# Side chains at the interface of a minibinder and a DUF4268 protein

The target is a DUF4268 domain-containing protein from Wohlfahrtiimonas.

Target sequence: MAKSEQKTTTFYQRDYQVRHQWLWSKHNRKLEKCGTLRITLIHPSAQDMPKRIDAWLAQINATQDGERGYYMGGCGLIIESSSPQVMILNLTSGGEDILDSLEWYAQTLSEQVIEPDEAILTRWEELPLYD

Starting minibinder sequence: NKKLEKSLIFIIENFFGTMSPNDIPAGETAKDLVIYLGKDLSKESREKIISAAEKLIPKISEEQAIKLLREIIKELQ

Every structure and binding outcome here is a computational prediction, and none was measured in an assay.

## Helix 1 opposite the target's E118

What does K3→E, in the binder's first helix, do to target engagement?

Result: Engagement is predicted to weaken. In the parent, meaning the best design so far, K3 forms a salt bridge with E118 in a target loop. The mutant cannot be placed reliably on the target, so its contacts are unknown, but repulsion between like charges is a reasonable inference. K3 stays.

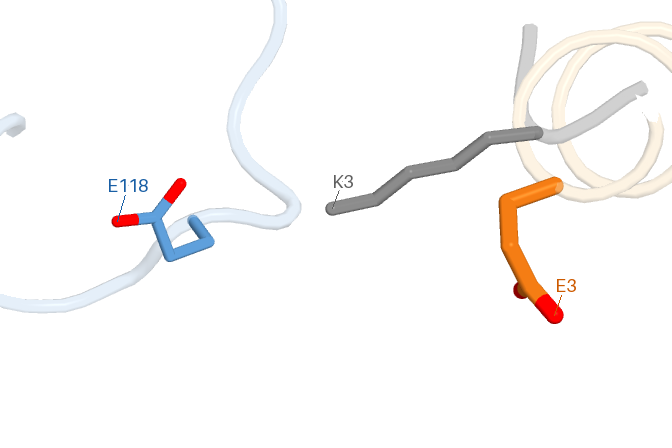
K3→E beside target E118, with the old side chain in gray, the new one in orange and the target in blue. In every panel, a dashed line is a polar contact in that particular model; a bond that most other predictions lack is treated as absent in the text.

## Helix 2 near the target's I42 and Y12

How, does L33→I in the binder's second helix change binding?

Result: It boosts predicted binding. Leucine rests against the target's Y12, I42 and L121, whereas isoleucine keeps I42 and exchanges the others for the strand residues T40 and R123. The side chains are alike in size and hydrophobicity, so branching nearer the backbone probably fits these strands better. This mutant becomes the parent.

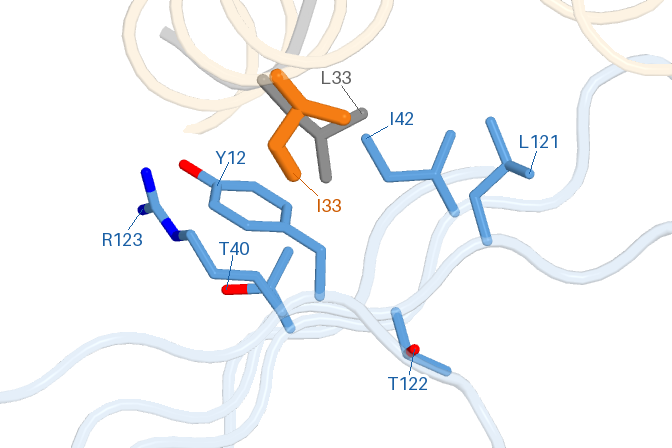
L33→I among target residues Y12, T40, I42, L121, T122 and R123.

Would L37→T, a turn farther along helix 2, disrupt binding?

Result: Yes, modelled binding is severely disrupted. L37 lies against the target's Y12, and with threonine no dependable bound arrangement emerges. Threonine is short, polar and a poor helix former, so it may fail to reach the target or may unsettle the helix. The parent keeps L37.

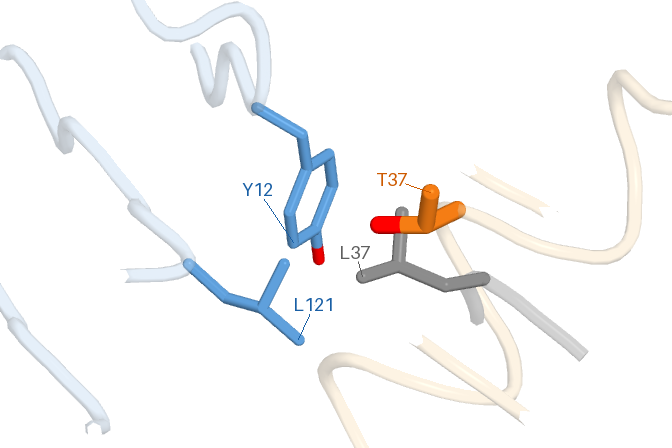
L37→T with target residues Y12 and L121.

## Helix 1 around the target's P44

What should we expect from F10→Q in the binder's first helix?

Result: Much stronger engagement is predicted. Both side chains lean on the target's loop residue P44, so the local contacts do not explain the gain. Elsewhere, binder T29 gains packing and a hydrogen bond with target R123, and target Y12 trades its contact with binder L37 for one with I33. Removing the bulky ring may let the binder settle differently. Q10 is carried forward with I33.

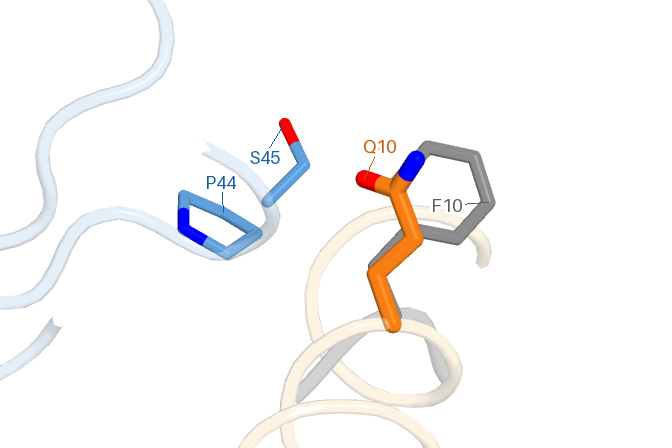
F10→Q beside target residues P44 and S45.

How does binding respond to I11→N at the next binder position?

Result: Predicted binding erodes sharply. I11 covers the target's I42 and P44, a nonpolar patch where a strand gives way to a loop, and the mutant has no trustworthy placement. A polar amide would probably shed water here without finding good hydrogen-bond partners. I11 stays.

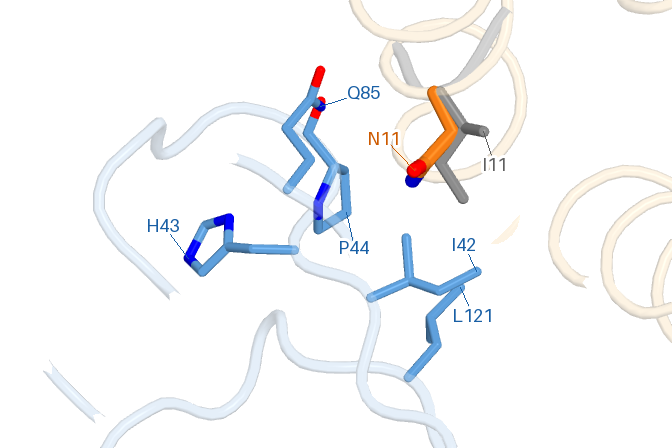
I11→N, with the mutant laid onto the parent's pose, near target I42, H43, P44, Q85 and L121.

Would I11→L, at the same position, disrupt binding?

Result: Yes, computed binding falls, though less than with asparagine. Leucine still meets the target's I42 and P44, but binder T29 loses its packing against target R123. Hydrophobicity alone seems insufficient: the shape of isoleucine may help set how the whole binder sits. The parent is unchanged.

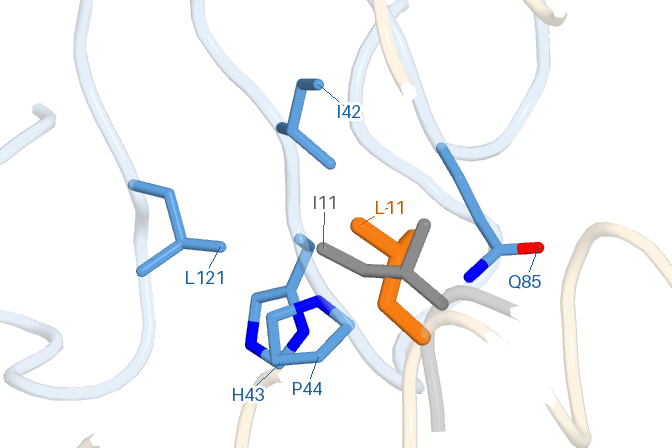
I11→L among target residues I42, H43, P44, Q85 and L121.

What follows for engagement from S7→A, a turn earlier in helix 1?

Result: Essentially no change is predicted. Serine and alanine both sit against the target's P44. This suggests that a small side chain is enough for the contact and that the hydroxyl adds little. S7 is retained.

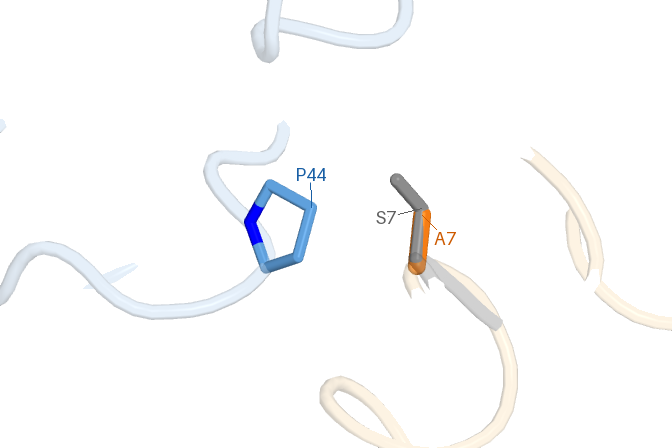
S7→A beside target P44.

## Along the length of helix 2

How does T29→A, in the binder's second helix, alter binding?

Result: It improves modelled binding. Threonine contacts the target's T40 and R123 and hydrogen-bonds to the latter, while alanine keeps only T40. The lost contacts do not account for the gain. Alanine's preference for helices may help, and a hydrogen bond can be worth little when its partners must first give up water. A29 joins Q10 and I33 in the parent.

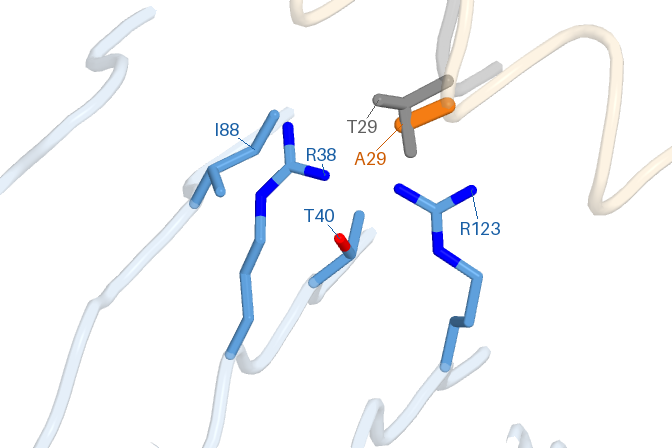
T29→A with target residues R38, T40, I88 and R123.

Would L37→Q in this new parent disrupt binding?

Result: No, predicted binding looks undisturbed. L37 now rests on the target's L121, and glutamine only grazes Y12 and L121, so close hydrophobic packing seems dispensable here. Glutamine is longer than threonine and more comfortable in a helix, which may explain their different outcomes, although the parents also differ. L37 stays.

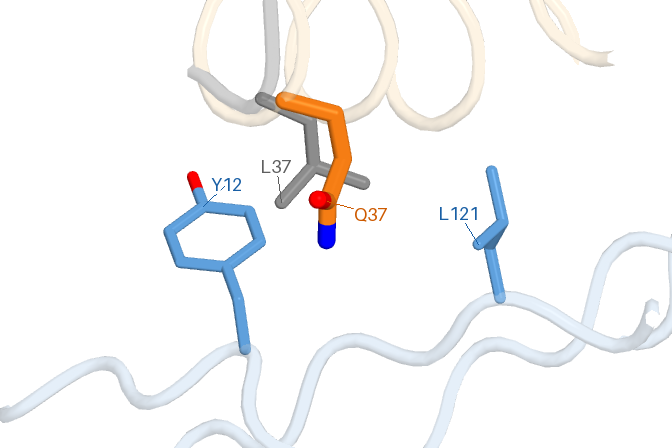
L37→Q near target residues Y12 and L121.

What is the consequence of D40→R, farther along the binder's second helix?

Result: Engagement is expected to stay about the same. Neither aspartate nor arginine makes a lasting contact with the target, which probably explains why even a reversal of charge matters so little. The mutation is not kept.

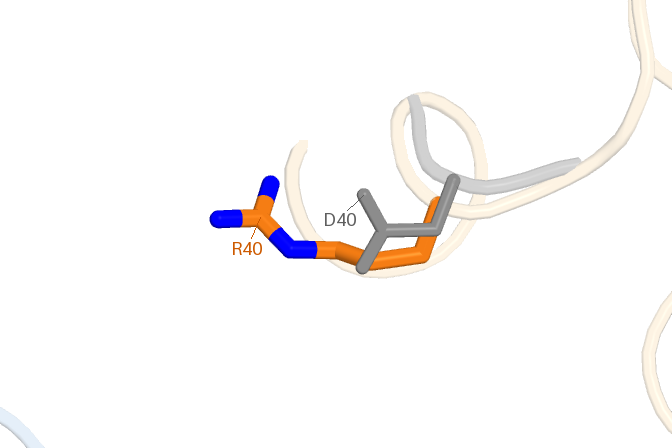
D40→R, with no target residue close enough to be drawn.

How does P25→H, near the start of helix 2, affect binding?

Result: It leaves computed binding much as it is. Proline brushes the target's strand residues E80 and I88, and histidine brushes these and S81. Such glancing contact suggests a rim position where a larger ring finds little to hold. P25 remains.

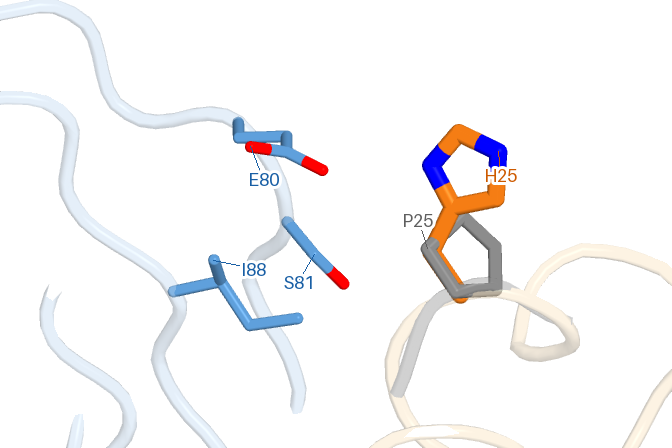
P25→H near target residues E80, S81 and I88.

## Polar contacts and the rim

Would N14→V, in the binder's first helix, disrupt binding?

Result: No, modelled binding holds steady. Asparagine hydrogen-bonds to the backbone of target P44, whereas valine, whose side chain cannot do so, lies against target Q85. Either the new packing compensates or the hydrogen bond contributes little. The parent keeps N14.

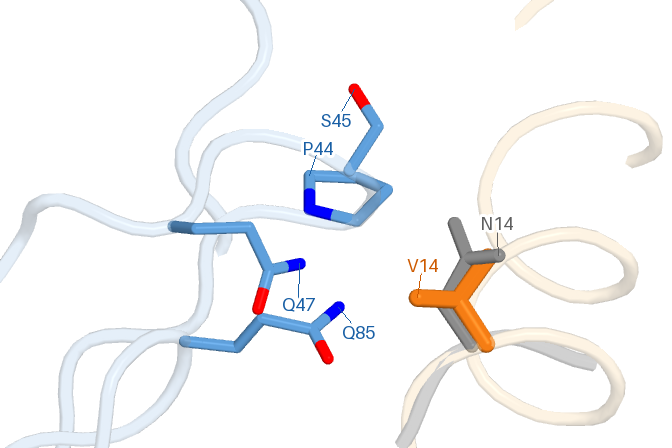
N14→V with target residues P44, S45, Q47 and Q85.

What happens to engagement with D32→L in the binder's second helix?

Result: Little change is predicted. Aspartate forms a salt bridge with the target's R123, and leucine packs against that same residue. Arginine offers a hydrocarbon stem as well as a charged tip, so the two kinds of contact may be of similar value. D32 is retained.

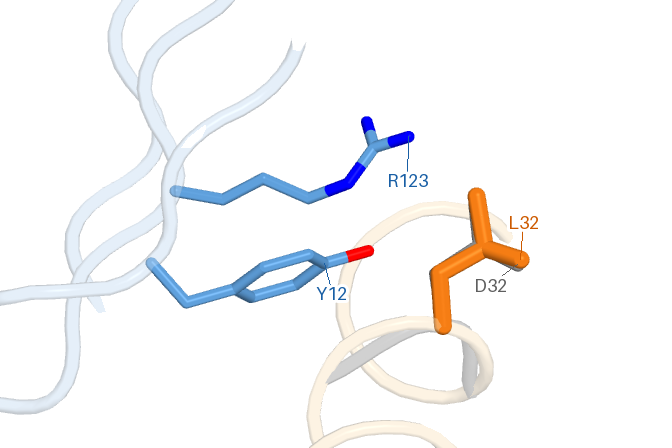
D32→L beside target residues Y12 and R123.

How does N14→L, back in helix 1, change binding?

Result: It leaves predicted binding about level. The hydrogen bond to the backbone of target P44 gives way to packing against neighboring S45. As with valine, this loop appears to accept a nonpolar partner without rewarding it. N14 stays.

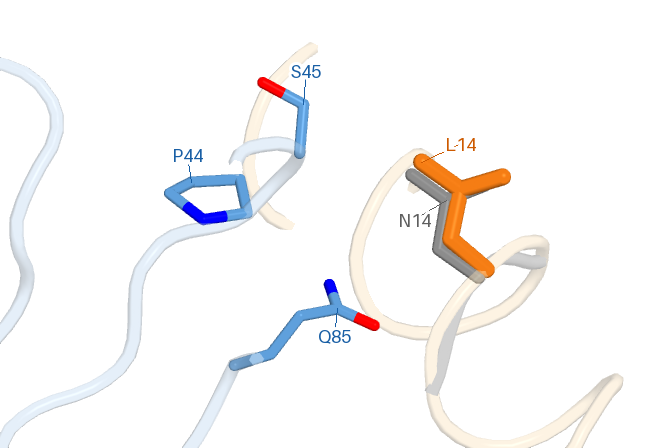
N14→L with target residues P44, S45 and Q85.

Would P25→N, early in helix 2, disrupt binding?

Result: No, binding looks unaffected in the model. Like histidine, asparagine skims the target's E80, S81 and I88, where proline skims E80 and I88. Neither proline's rigidity nor a polar replacement seems decisive at this edge, and the parent keeps P25.

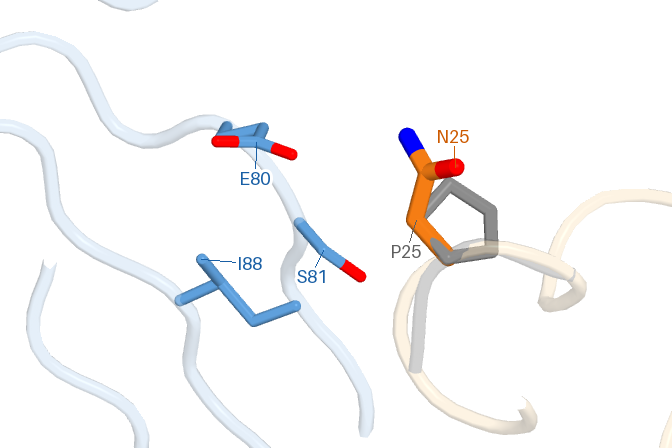
P25→N near target residues E80, S81 and I88.

## Helix 1 near the target's Q85 and V86

What would you predict for F15→R in the binder's first helix?

Result: Computed engagement is weaker. F15 packs against the target's V86 and makes a backbone hydrogen bond to Q85. Arginine replaces these with a hydrogen bond to target S83, and binder A29 loses contact with target T40. A flexible, charged chain is probably a poor substitute for a ring against valine. F15 stays.

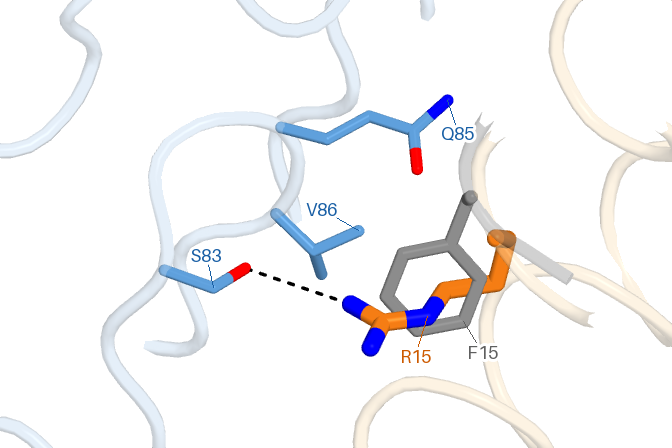
F15→R beside target residues S83, Q85 and V86.

How does N14→T, one binder residue earlier, influence binding?

Result: It makes little difference to predicted binding. Threonine preserves asparagine's hydrogen bond to the backbone of target P44 and adds another to target Q85. Competition from water may cancel the benefit. With valine, leucine and threonine all faring like asparagine, the position looks permissive. N14 is retained.

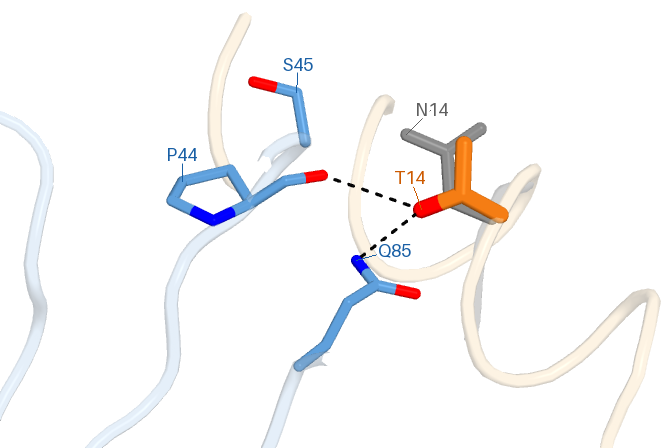
N14→T with target residues P44, S45 and Q85.

Would F15→Q in helix 1 disrupt binding?

Result: Yes, modelled binding declines. The backbone hydrogen bond to target Q85 and the packing on V86 dwindle to faint touches, and binder A29 and I33 both lose target T40. Since neutral glutamine and charged arginine both fall short, the likely common cause is loss of the large nonpolar ring. The parent keeps F15.

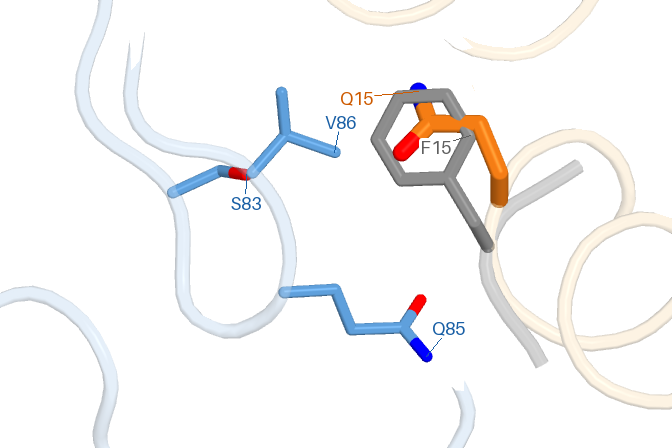
F15→Q beside target residues S83, Q85 and V86.

## The loop between helices 1 and 2

What does N22→D, in the binder's connecting loop, mean for engagement?

Result: No appreciable change is predicted. Neither residue holds a steady contact with the target, so the added negative charge presumably faces solvent. N22 stays.

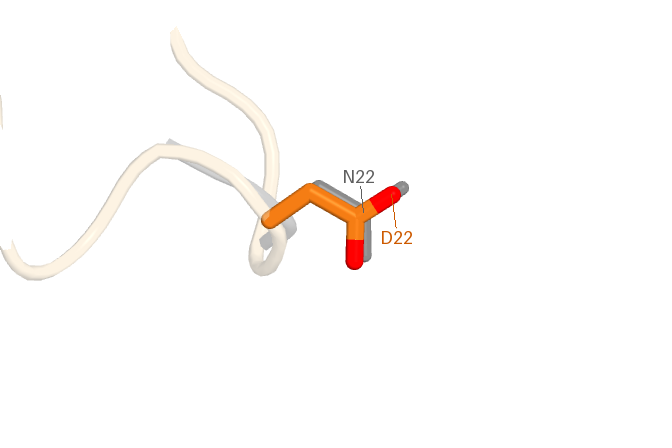
N22→D, with no target residue near enough to be shown.

## The interface as a whole

The best design of the series carries F10→Q, T29→A and L33→I. Its predicted binding is far better than that of the starting design, and its interface is modelled with confidence.

Final minibinder sequence: NKKLEKSLIQIIENFFGTMSPNDIPAGEAAKDIVIYLGKDLSKESREKIISAAEKLIPKISEEQAIKLLREIIKELQ

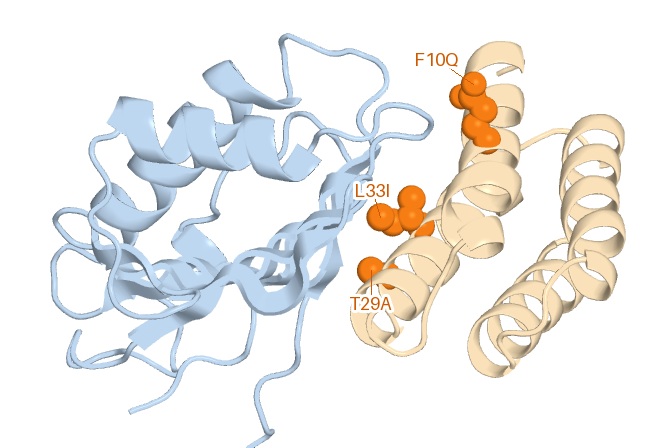
The final complex, with the target in pale blue, the binder in pale orange and the side chains that differ from the start as orange spheres.

What, then, does this target want from a binder? On helix 1, the predictions favor a positive charge at position 3 facing target E118, isoleucine at 11 over target I42 and P44, and phenylalanine at 15 against target V86. At position 10, beside target P44, they strongly prefer glutamine to phenylalanine.

On helix 2, they favor a small alanine at 29 against target T40, and isoleucine at 33, which in the final model reaches the target's Y12, T40, I42, L121 and R123. Binder L4, A26 and Y36 contact target L121, V86 and Y12 respectively, but their preferences are untested. Binder positions 7, 14, 22, 25, 32 and 40 tolerate the mutations tried without a predicted gain.

The predictions argue against glutamate at binder position 3, asparagine or even leucine at 11, and arginine or glutamine at 15. They also disfavor threonine at 37, although glutamine is tolerated there in a later parent. Overall, they favor well-fitted nonpolar side chains over the target's I42 and V86, and give little reason to add hydrogen bonds around the edge.